# Meeting an Exposed Strand: A Nanobody on a Reductase C-Terminal Domain

The target is the reductase C-terminal domain-containing protein from *Caballeronia arvi*. The binder is a nanobody, a single antibody domain that grips with three loops: CDR1, CDR2 and CDR3. The site is mostly β-strand, and that sets the chemical problem. Much of the surface is backbone, which wants hydrogen-bond partners, dotted with small nonpolar side chains, which want close packing, and a few charged groups. A binder has to satisfy all three at once.

Binding effects here are estimated from modelled structures, and no experiment has yet tested them. Residues are numbered sequentially along each chain, not by an antibody scheme.

Target sequence: MAGIPRAGDAVFARTSPEDSGATVLHVRGDLLVGVETINRPRNFLLARTAINRGQRLDVDLFGQGAQPLNAALL

Starting nanobody: QVQLQESGGGLVQPGGSLRLSCAASGFTFPINYMGWFRQAPGKEREFVAASILGTPITNYADSVKGRFTISTDNAKNTVYLQMNSLNSGDTAVYYCAADTKEVIAINNPGWIKYWGQGTQVTVSS

In the starting model, CDR3 runs along the target's strand. Binder residues Glu102, Ile104 and Ile106 pair backbone to backbone with target Thr15, Ala13 and Val11. CDR2 covers target Val24 and Ile38. This is the first baseline, and each variant is compared with the best design so far.

## 1. P56L/I106T

Here P56L/I106T is examined. In the baseline, Pro56 in CDR2 packs against target Ile38, while Ile106 in CDR3 pairs with the backbone of target Val11 and packs on its side chain. Binding to the target is predicted to be diminished by the pair, so the baseline stays. The model gives no reliable placement for either new residue. One plausible reason is that threonine, smaller and more polar than isoleucine, covers Val11 less well, but P56L could equally be at fault.

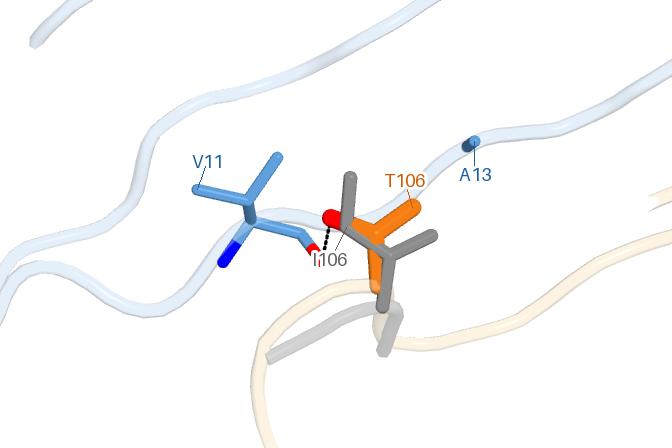
I106T beside target residues Val11 and Ala13, with the old side chain in gray, the new one in orange and the target in blue. The close-ups each come from a single predicted structure, whose polar contacts are dashed; the text counts only contacts that most of the models share.

## 2. I57M/N59K

The next variant changes two CDR2 positions, I57M/N59K. Ile57 packs on target Val24 and Ile38; Asn59 only grazes Val11 and His26. Introduce both substitutions and what you get is a predicted improvement in binding, and this becomes the new baseline. Met57 keeps its old contacts and adds target Glu36, while Lys59 forms a salt bridge with that same glutamate. Opposite charges probably help here, though the two substitutions are not separated.

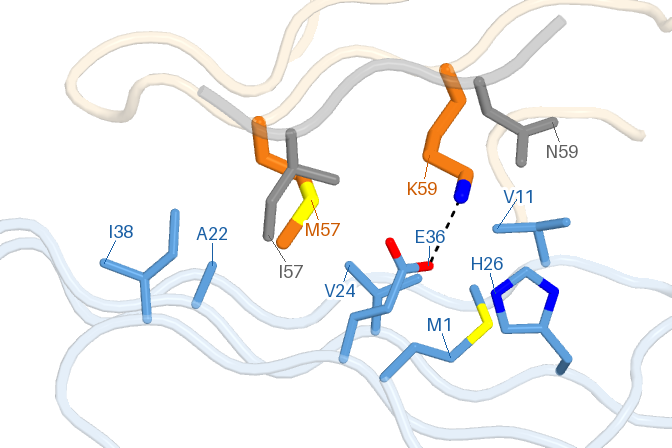
I57M and N59K near target residues Val24, Glu36 and Ile38.

## 3. V103I/N107Q

This variant combines V103I/N107Q, both in CDR3. Val103 packs on target Arg14, Phe62 and Gly63. The Asn107 side chain hydrogen-bonds to the backbone of target Asp9 and Val11 and packs on Ala10 and Val11. Scoring V103I/N107Q suggests much poorer binding to the target, and the baseline holds. No trustworthy pose shows where the new side chains go. Both are one carbon longer than the originals, so a tight fit may be spoiled at either position.

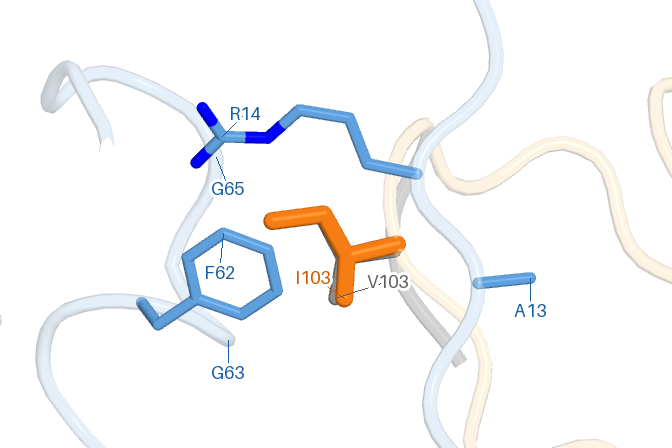
V103I against target residues Arg14, Phe62 and Gly63.

## 4. T55D/M57I

T55D/M57I puts an acid at one CDR2 position and returns another to its starting isoleucine. Thr55 sits lightly near target Ser20, Gly21, Ala22 and Ile38; Met57 packs on Val24, Glu36 and Ile38. For the T55D/M57I variant, predicted affinity for the target relative to the baseline falls, so the baseline is kept. Asp55 makes the same light contacts as threonine did. Ile57 loses Glu36, and neighboring Ile52 loses its packing on target Ala22. The shorter reach of isoleucine may contribute, but the new charge cannot be excluded.

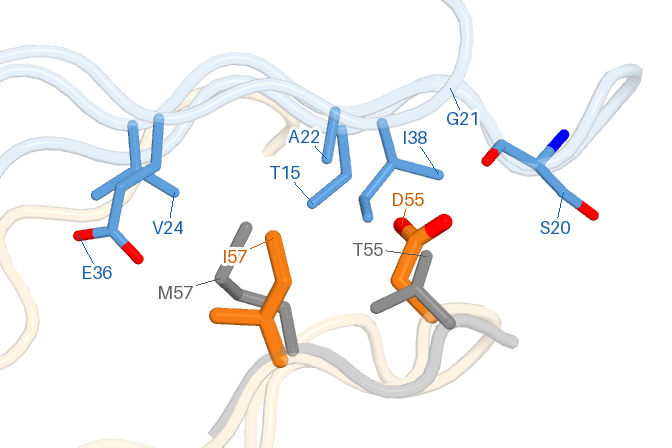
T55D and M57I near target residues Gly21, Val24, Glu36 and Ile38.

## 5. K59N/E102R

Here K59N/E102R is examined. Lys59 holds the salt bridge to target Glu36; Glu102 pairs through its backbone with target Thr15 and packs on Gly65. Binding to the target is predicted to be essentially unaffected by the pair, and the baseline does not change. Asn59 returns to grazing contact. Arg102 keeps the backbone pairing, adds a side-chain hydrogen bond to the backbone of Thr15 and forms a salt bridge with target Glu18. One salt bridge lost and another gained may roughly cancel.

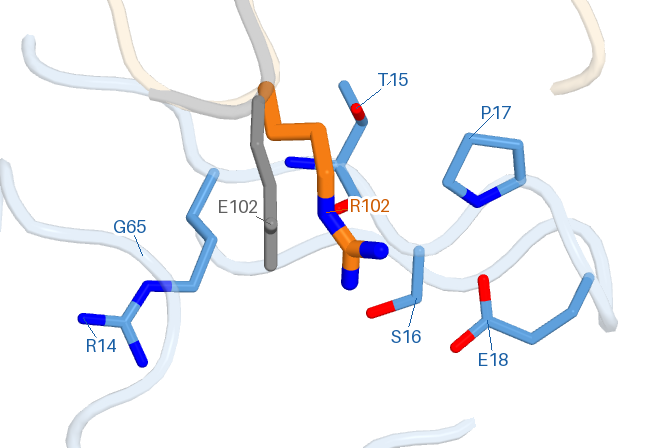
E102R among target residues Thr15, Glu18 and Gly65.

## 6. G54L/I106T

I106T returns, now joined by G54L. Gly54 in CDR2 lies near target Ser20 with little contact, and Ile106 still pairs with and packs on Val11. Introduce G54L/I106T and what you get is a large predicted decline in binding; the baseline stands. Neither new side chain has a dependable pose. Weaker cover of Val11 by threonine is again a possible reason, but leucine is also far bulkier than glycine, and the two effects are not separated.

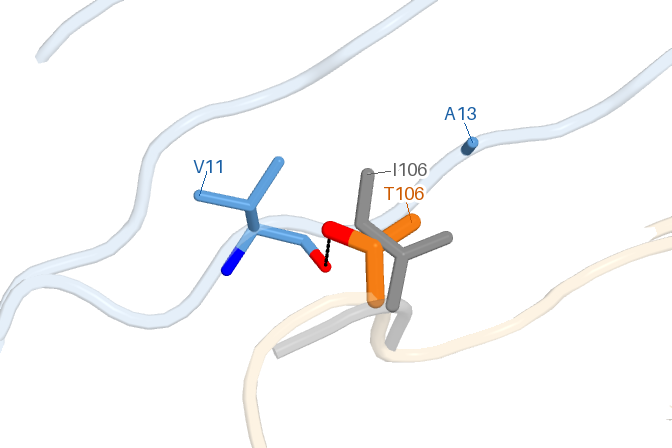
I106T at target residues Val11 and Ala13, this time in the variant that also carries G54L.

## 7. N32D/Y33N

Attention moves to CDR1 with N32D/Y33N. Asn32 packs on target Thr15. Tyr33 packs on Ala13 and Thr15, and its side chain hydrogen-bonds to the backbone of both. Scoring N32D/Y33N suggests much poorer binding to the target, leaving the baseline in place. The new contacts cannot be read with confidence. Asparagine is much smaller than tyrosine and lacks its aromatic ring, so lost packing is a reasonable suspicion.

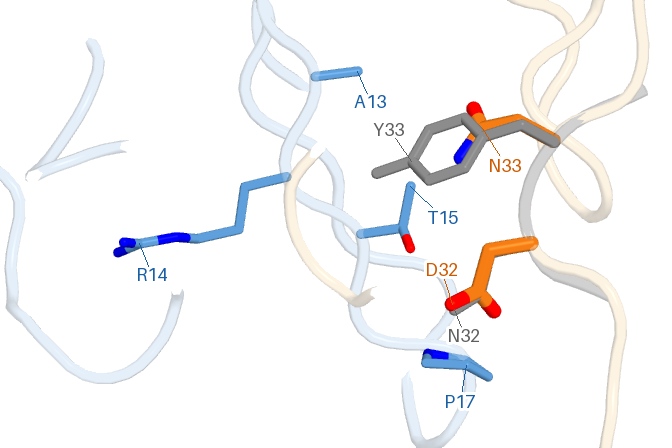
N32D and Y33N near target residues Ala13 and Thr15.

## 8. N32D/N107D

N32D appears again, paired with N107D. Asn32 packs on target Thr15, and Asn107 hydrogen-bonds to the backbone of Asp9 and Val11. For the N32D/N107D variant, predicted affinity for the target relative to the baseline falls sharply, and the baseline is retained. The model does not settle on a pose for either aspartate. At position 107, a negative charge close to target Asp9 could be repelled, though N32D may share the blame.

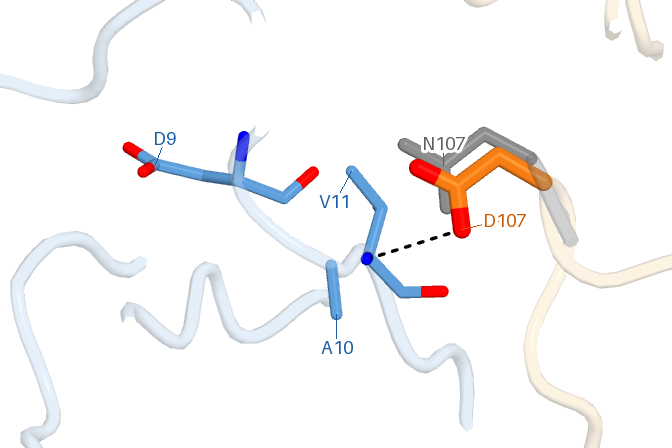
N107D beside target residues Asp9, Ala10 and Val11.

## 9. A105P/N107Q

Here A105P/N107Q is examined. Ala105 packs on target Phe12, between two residues whose backbones pair with the target strand; Asn107 makes its usual hydrogen bonds to Asp9 and Val11. Binding to the target is predicted to be strongly diminished by the pair, so the baseline carries on. Neither replacement can be placed reliably. Proline restricts the backbone, which may disturb the pairing on either side, but N107Q is present too.

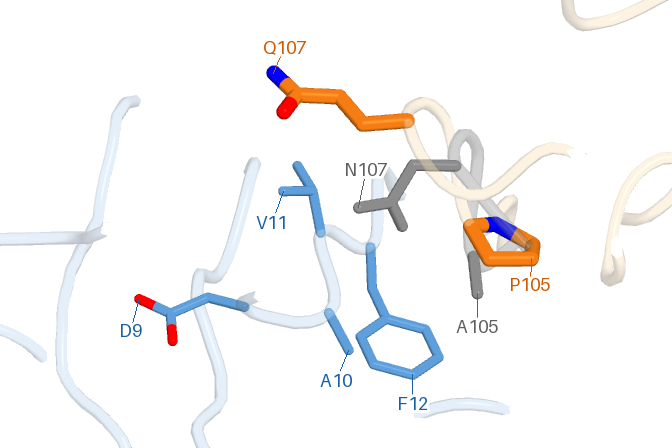
A105P and N107Q along target residues Asp9 to Phe12.

## 10. E102W/V103S

E102W/V103S alters two neighbors in CDR3. Glu102 pairs with target Thr15 and packs on Gly65; Val103 packs on Arg14, Phe62 and Gly63. Introduce both and what you get is a predicted decline in binding, and the baseline remains. Trp102 keeps the backbone pairing and packs on target Pro17. Ser103 still touches Arg14 and hydrogen-bonds to the backbone of Phe62, but its packing on Phe62 and Gly63 is gone. Asn32 and Ile52 also lose contacts. Serine's smaller, more polar side chain may be part of the cause.

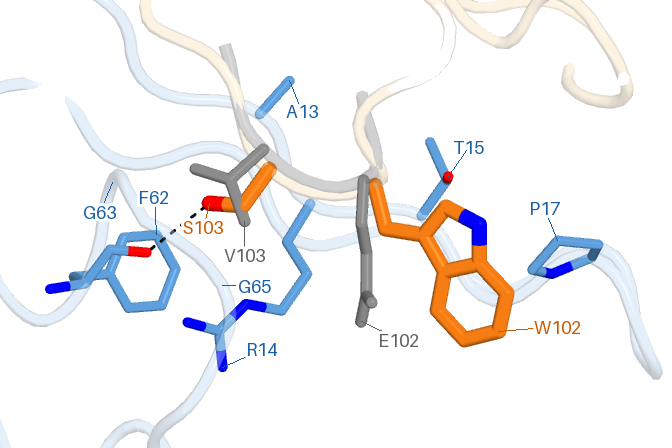
E102W and V103S near target residues Arg14, Pro17, Phe62 and Gly63.

## 11. M57N/V103I

V103I is tried again, now with M57N. Met57 packs on target Val24, Glu36 and Ile38, and Val103 on Arg14, Phe62 and Gly63. Scoring M57N/V103I suggests much poorer binding to the target; the baseline is unchanged. No clear pose emerges for either residue. Asparagine is shorter and more polar than methionine, a likely poor match for Val24 and Ile38, though V103I clouds the reading.

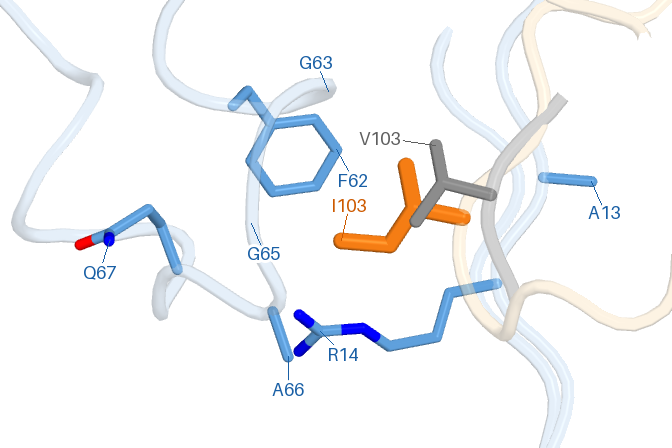
V103I near target residues Arg14, Phe62 and Gly63, in the variant that also carries M57N.

## 12. Y33L/N107K

Y33L/N107K touches both CDR1 and CDR3. Tyr33 packs on and hydrogen-bonds to target Ala13 and Thr15, and Asn107 hydrogen-bonds to the backbone of Asp9 and Val11. For the Y33L/N107K variant, predicted affinity for the target relative to the baseline falls, and the baseline is kept. Leu33 makes no steady contact. Lys107 keeps the hydrogen bond to Asp9 but loses the one to Val11. Leucine cannot form tyrosine's side-chain hydrogen bonds, which may explain some of the drop.

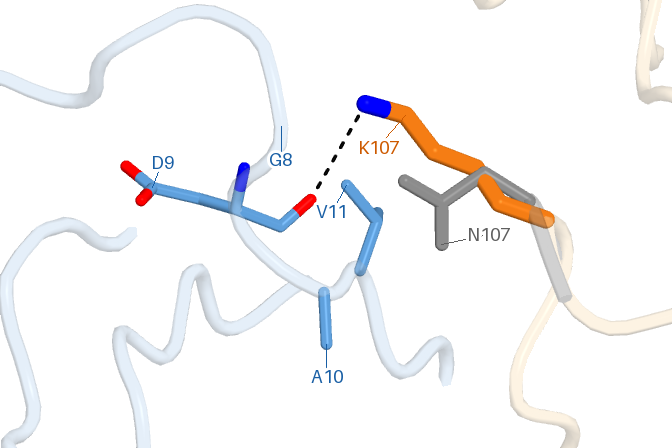
N107K beside target residues Asp9, Ala10 and Val11.

## 13. E102R/A105V

Here E102R/A105V is examined. Glu102 pairs with target Thr15 and packs on Gly65, while Ala105 packs on Phe12. Binding to the target is predicted to be enhanced by the pair, which becomes the new baseline. Arg102 keeps the backbone pairing and adds a side-chain hydrogen bond to the backbone of Thr15. Val105 packs on both Ala10 and Phe12. Valine's larger nonpolar surface probably helps, but the arginine's share is not isolated.

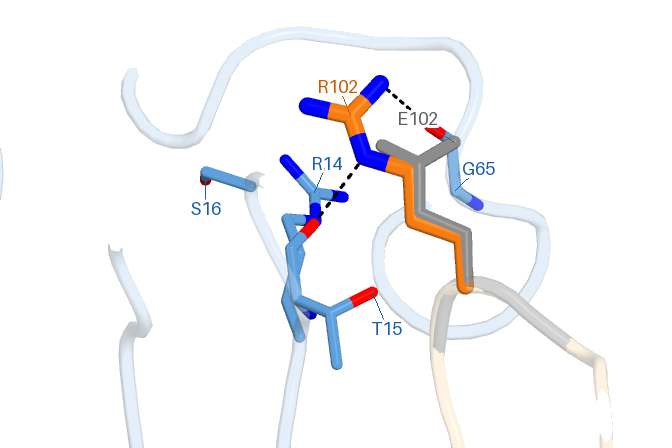
E102R near target residues Arg14, Thr15 and Gly65.

## 14. N108R/I112W

N108R/I112W targets two CDR3 residues, Asn108 and Ile112, that make no steady contact in the baseline. Introduce both and what you get is a large predicted improvement in binding, so this variant becomes the baseline. Arg108 now hydrogen-bonds to the backbone of target Gly8 and packs on Ala10. Its length and polarity plausibly open up that contact. Trp112 still has no steady contact, so the model does not show what it adds, if anything.

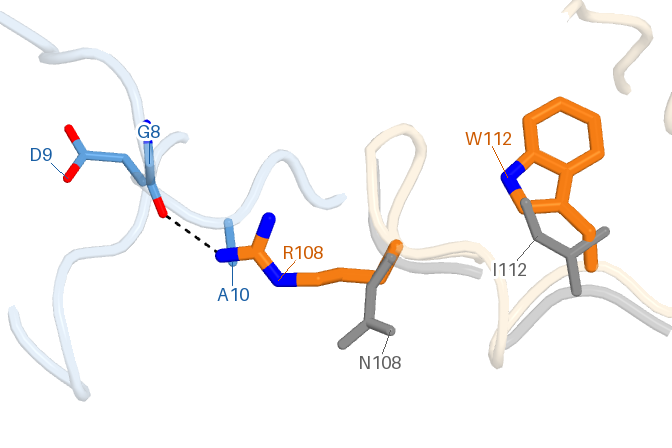
N108R and I112W near target residues Gly8, Asp9 and Ala10.

## 15. T55N/R102Y

T55N/R102Y tests CDR2 and CDR3 together. Thr55 now packs on target Gly21. Arg102 pairs with Thr15, and its side chain hydrogen-bonds to the backbone of Thr15 and Gly65, despite lying close to the like-charged Arg14. Scoring T55N/R102Y suggests poorer binding to the target, and the baseline holds. Asn55 shifts to Ser20. Tyr102 keeps the backbone pairing and packs on Thr15 and Pro17, but the side-chain hydrogen bonds disappear. Their loss may outweigh the new packing.

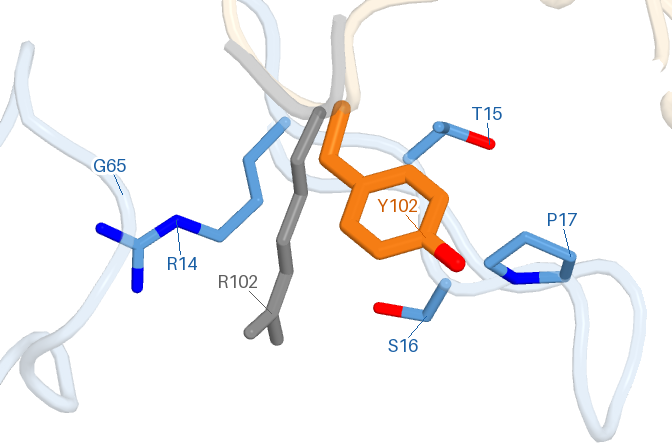
R102Y among target residues Arg14, Thr15, Pro17 and Gly65.

## 16. Y33N/P56V

The last variant is Y33N/P56V. Tyr33 packs on target Ala13 and hydrogen-bonds to the backbone of Ala13 and Thr15; Pro56 packs on Ile38. For the Y33N/P56V variant, predicted affinity for the target relative to the baseline falls, so the baseline stays. Val56 still packs on Ile38, whereas Asn33 has no steady contact. Nearby Leu53 gains contacts with Thr15, Pro17 and Ser20, yet these do not make up the difference. Losing tyrosine's packing and hydrogen bonds is the likelier cause.

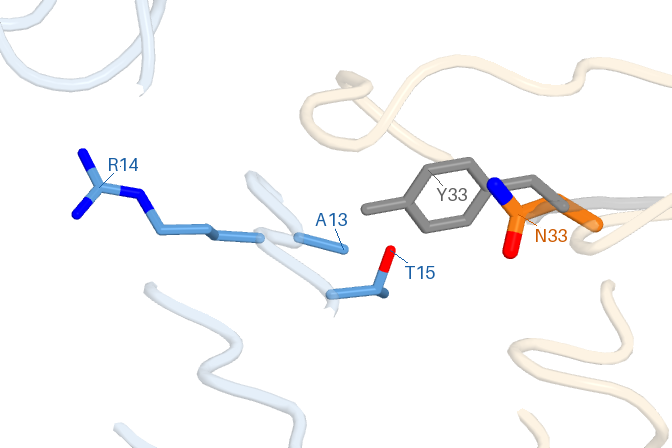
Y33N beside target residues Ala13, Arg14 and Thr15.

## The final design

The best design is the N108R/I112W variant, which also carries I57M, N59K, E102R and A105V. It is predicted to bind far better than the starting nanobody.

Final nanobody: QVQLQESGGGLVQPGGSLRLSCAASGFTFPINYMGWFRQAPGKEREFVAASILGTPMTKYADSVKGRFTISTDNAKNTVYLQMNSLNSGDTAVYYCAADTKRVIVINRPGWWKYWGQGTQVTVSS

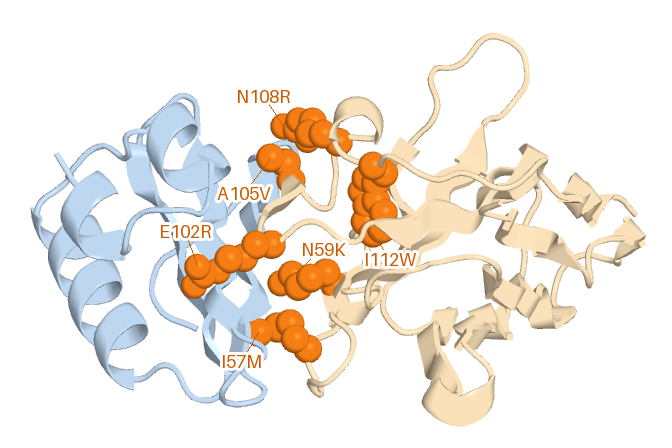
The whole final complex, with the target in pale blue, the nanobody in pale orange and the side chains that differ from the start as orange spheres.

## What this target wants from a binder

The predictions favor a CDR3 that lies along the target strand from Val11 to Thr15, with binder residues 102, 104 and 106 pairing through their backbones. Between and beside them, fit matters. Position 103 favors valine: both the larger isoleucine and the smaller serine appear in weaker variants. Position 105 favors valine over alanine, and proline looks risky. Isoleucine suits 106 better than threonine does, as far as paired substitutions can show.

Polar side chains earn their place by reaching target backbone. Asn107 serves Asp9 and Val11, and every variant replacing it, with glutamine, aspartate or lysine, is predicted to be weaker. Arg108 reaches Gly8, and Arg102 reaches Thr15 and Gly65. Tyr33 matters in CDR1, where asparagine and leucine both lose its contacts.

In CDR2, a long nonpolar residue at 57 suits Val24 and Ile38, and a lysine at 59 can meet Glu36, though that salt bridge may be replaceable. Thr55 and Pro56 are best left alone, on thinner evidence.

What to avoid is acid near Asp9, extra bulk at 103 and short polar residues where tyrosine or methionine packs. Nearly all of these substitutions were tried in pairs, so each lesson is a lead to test singly.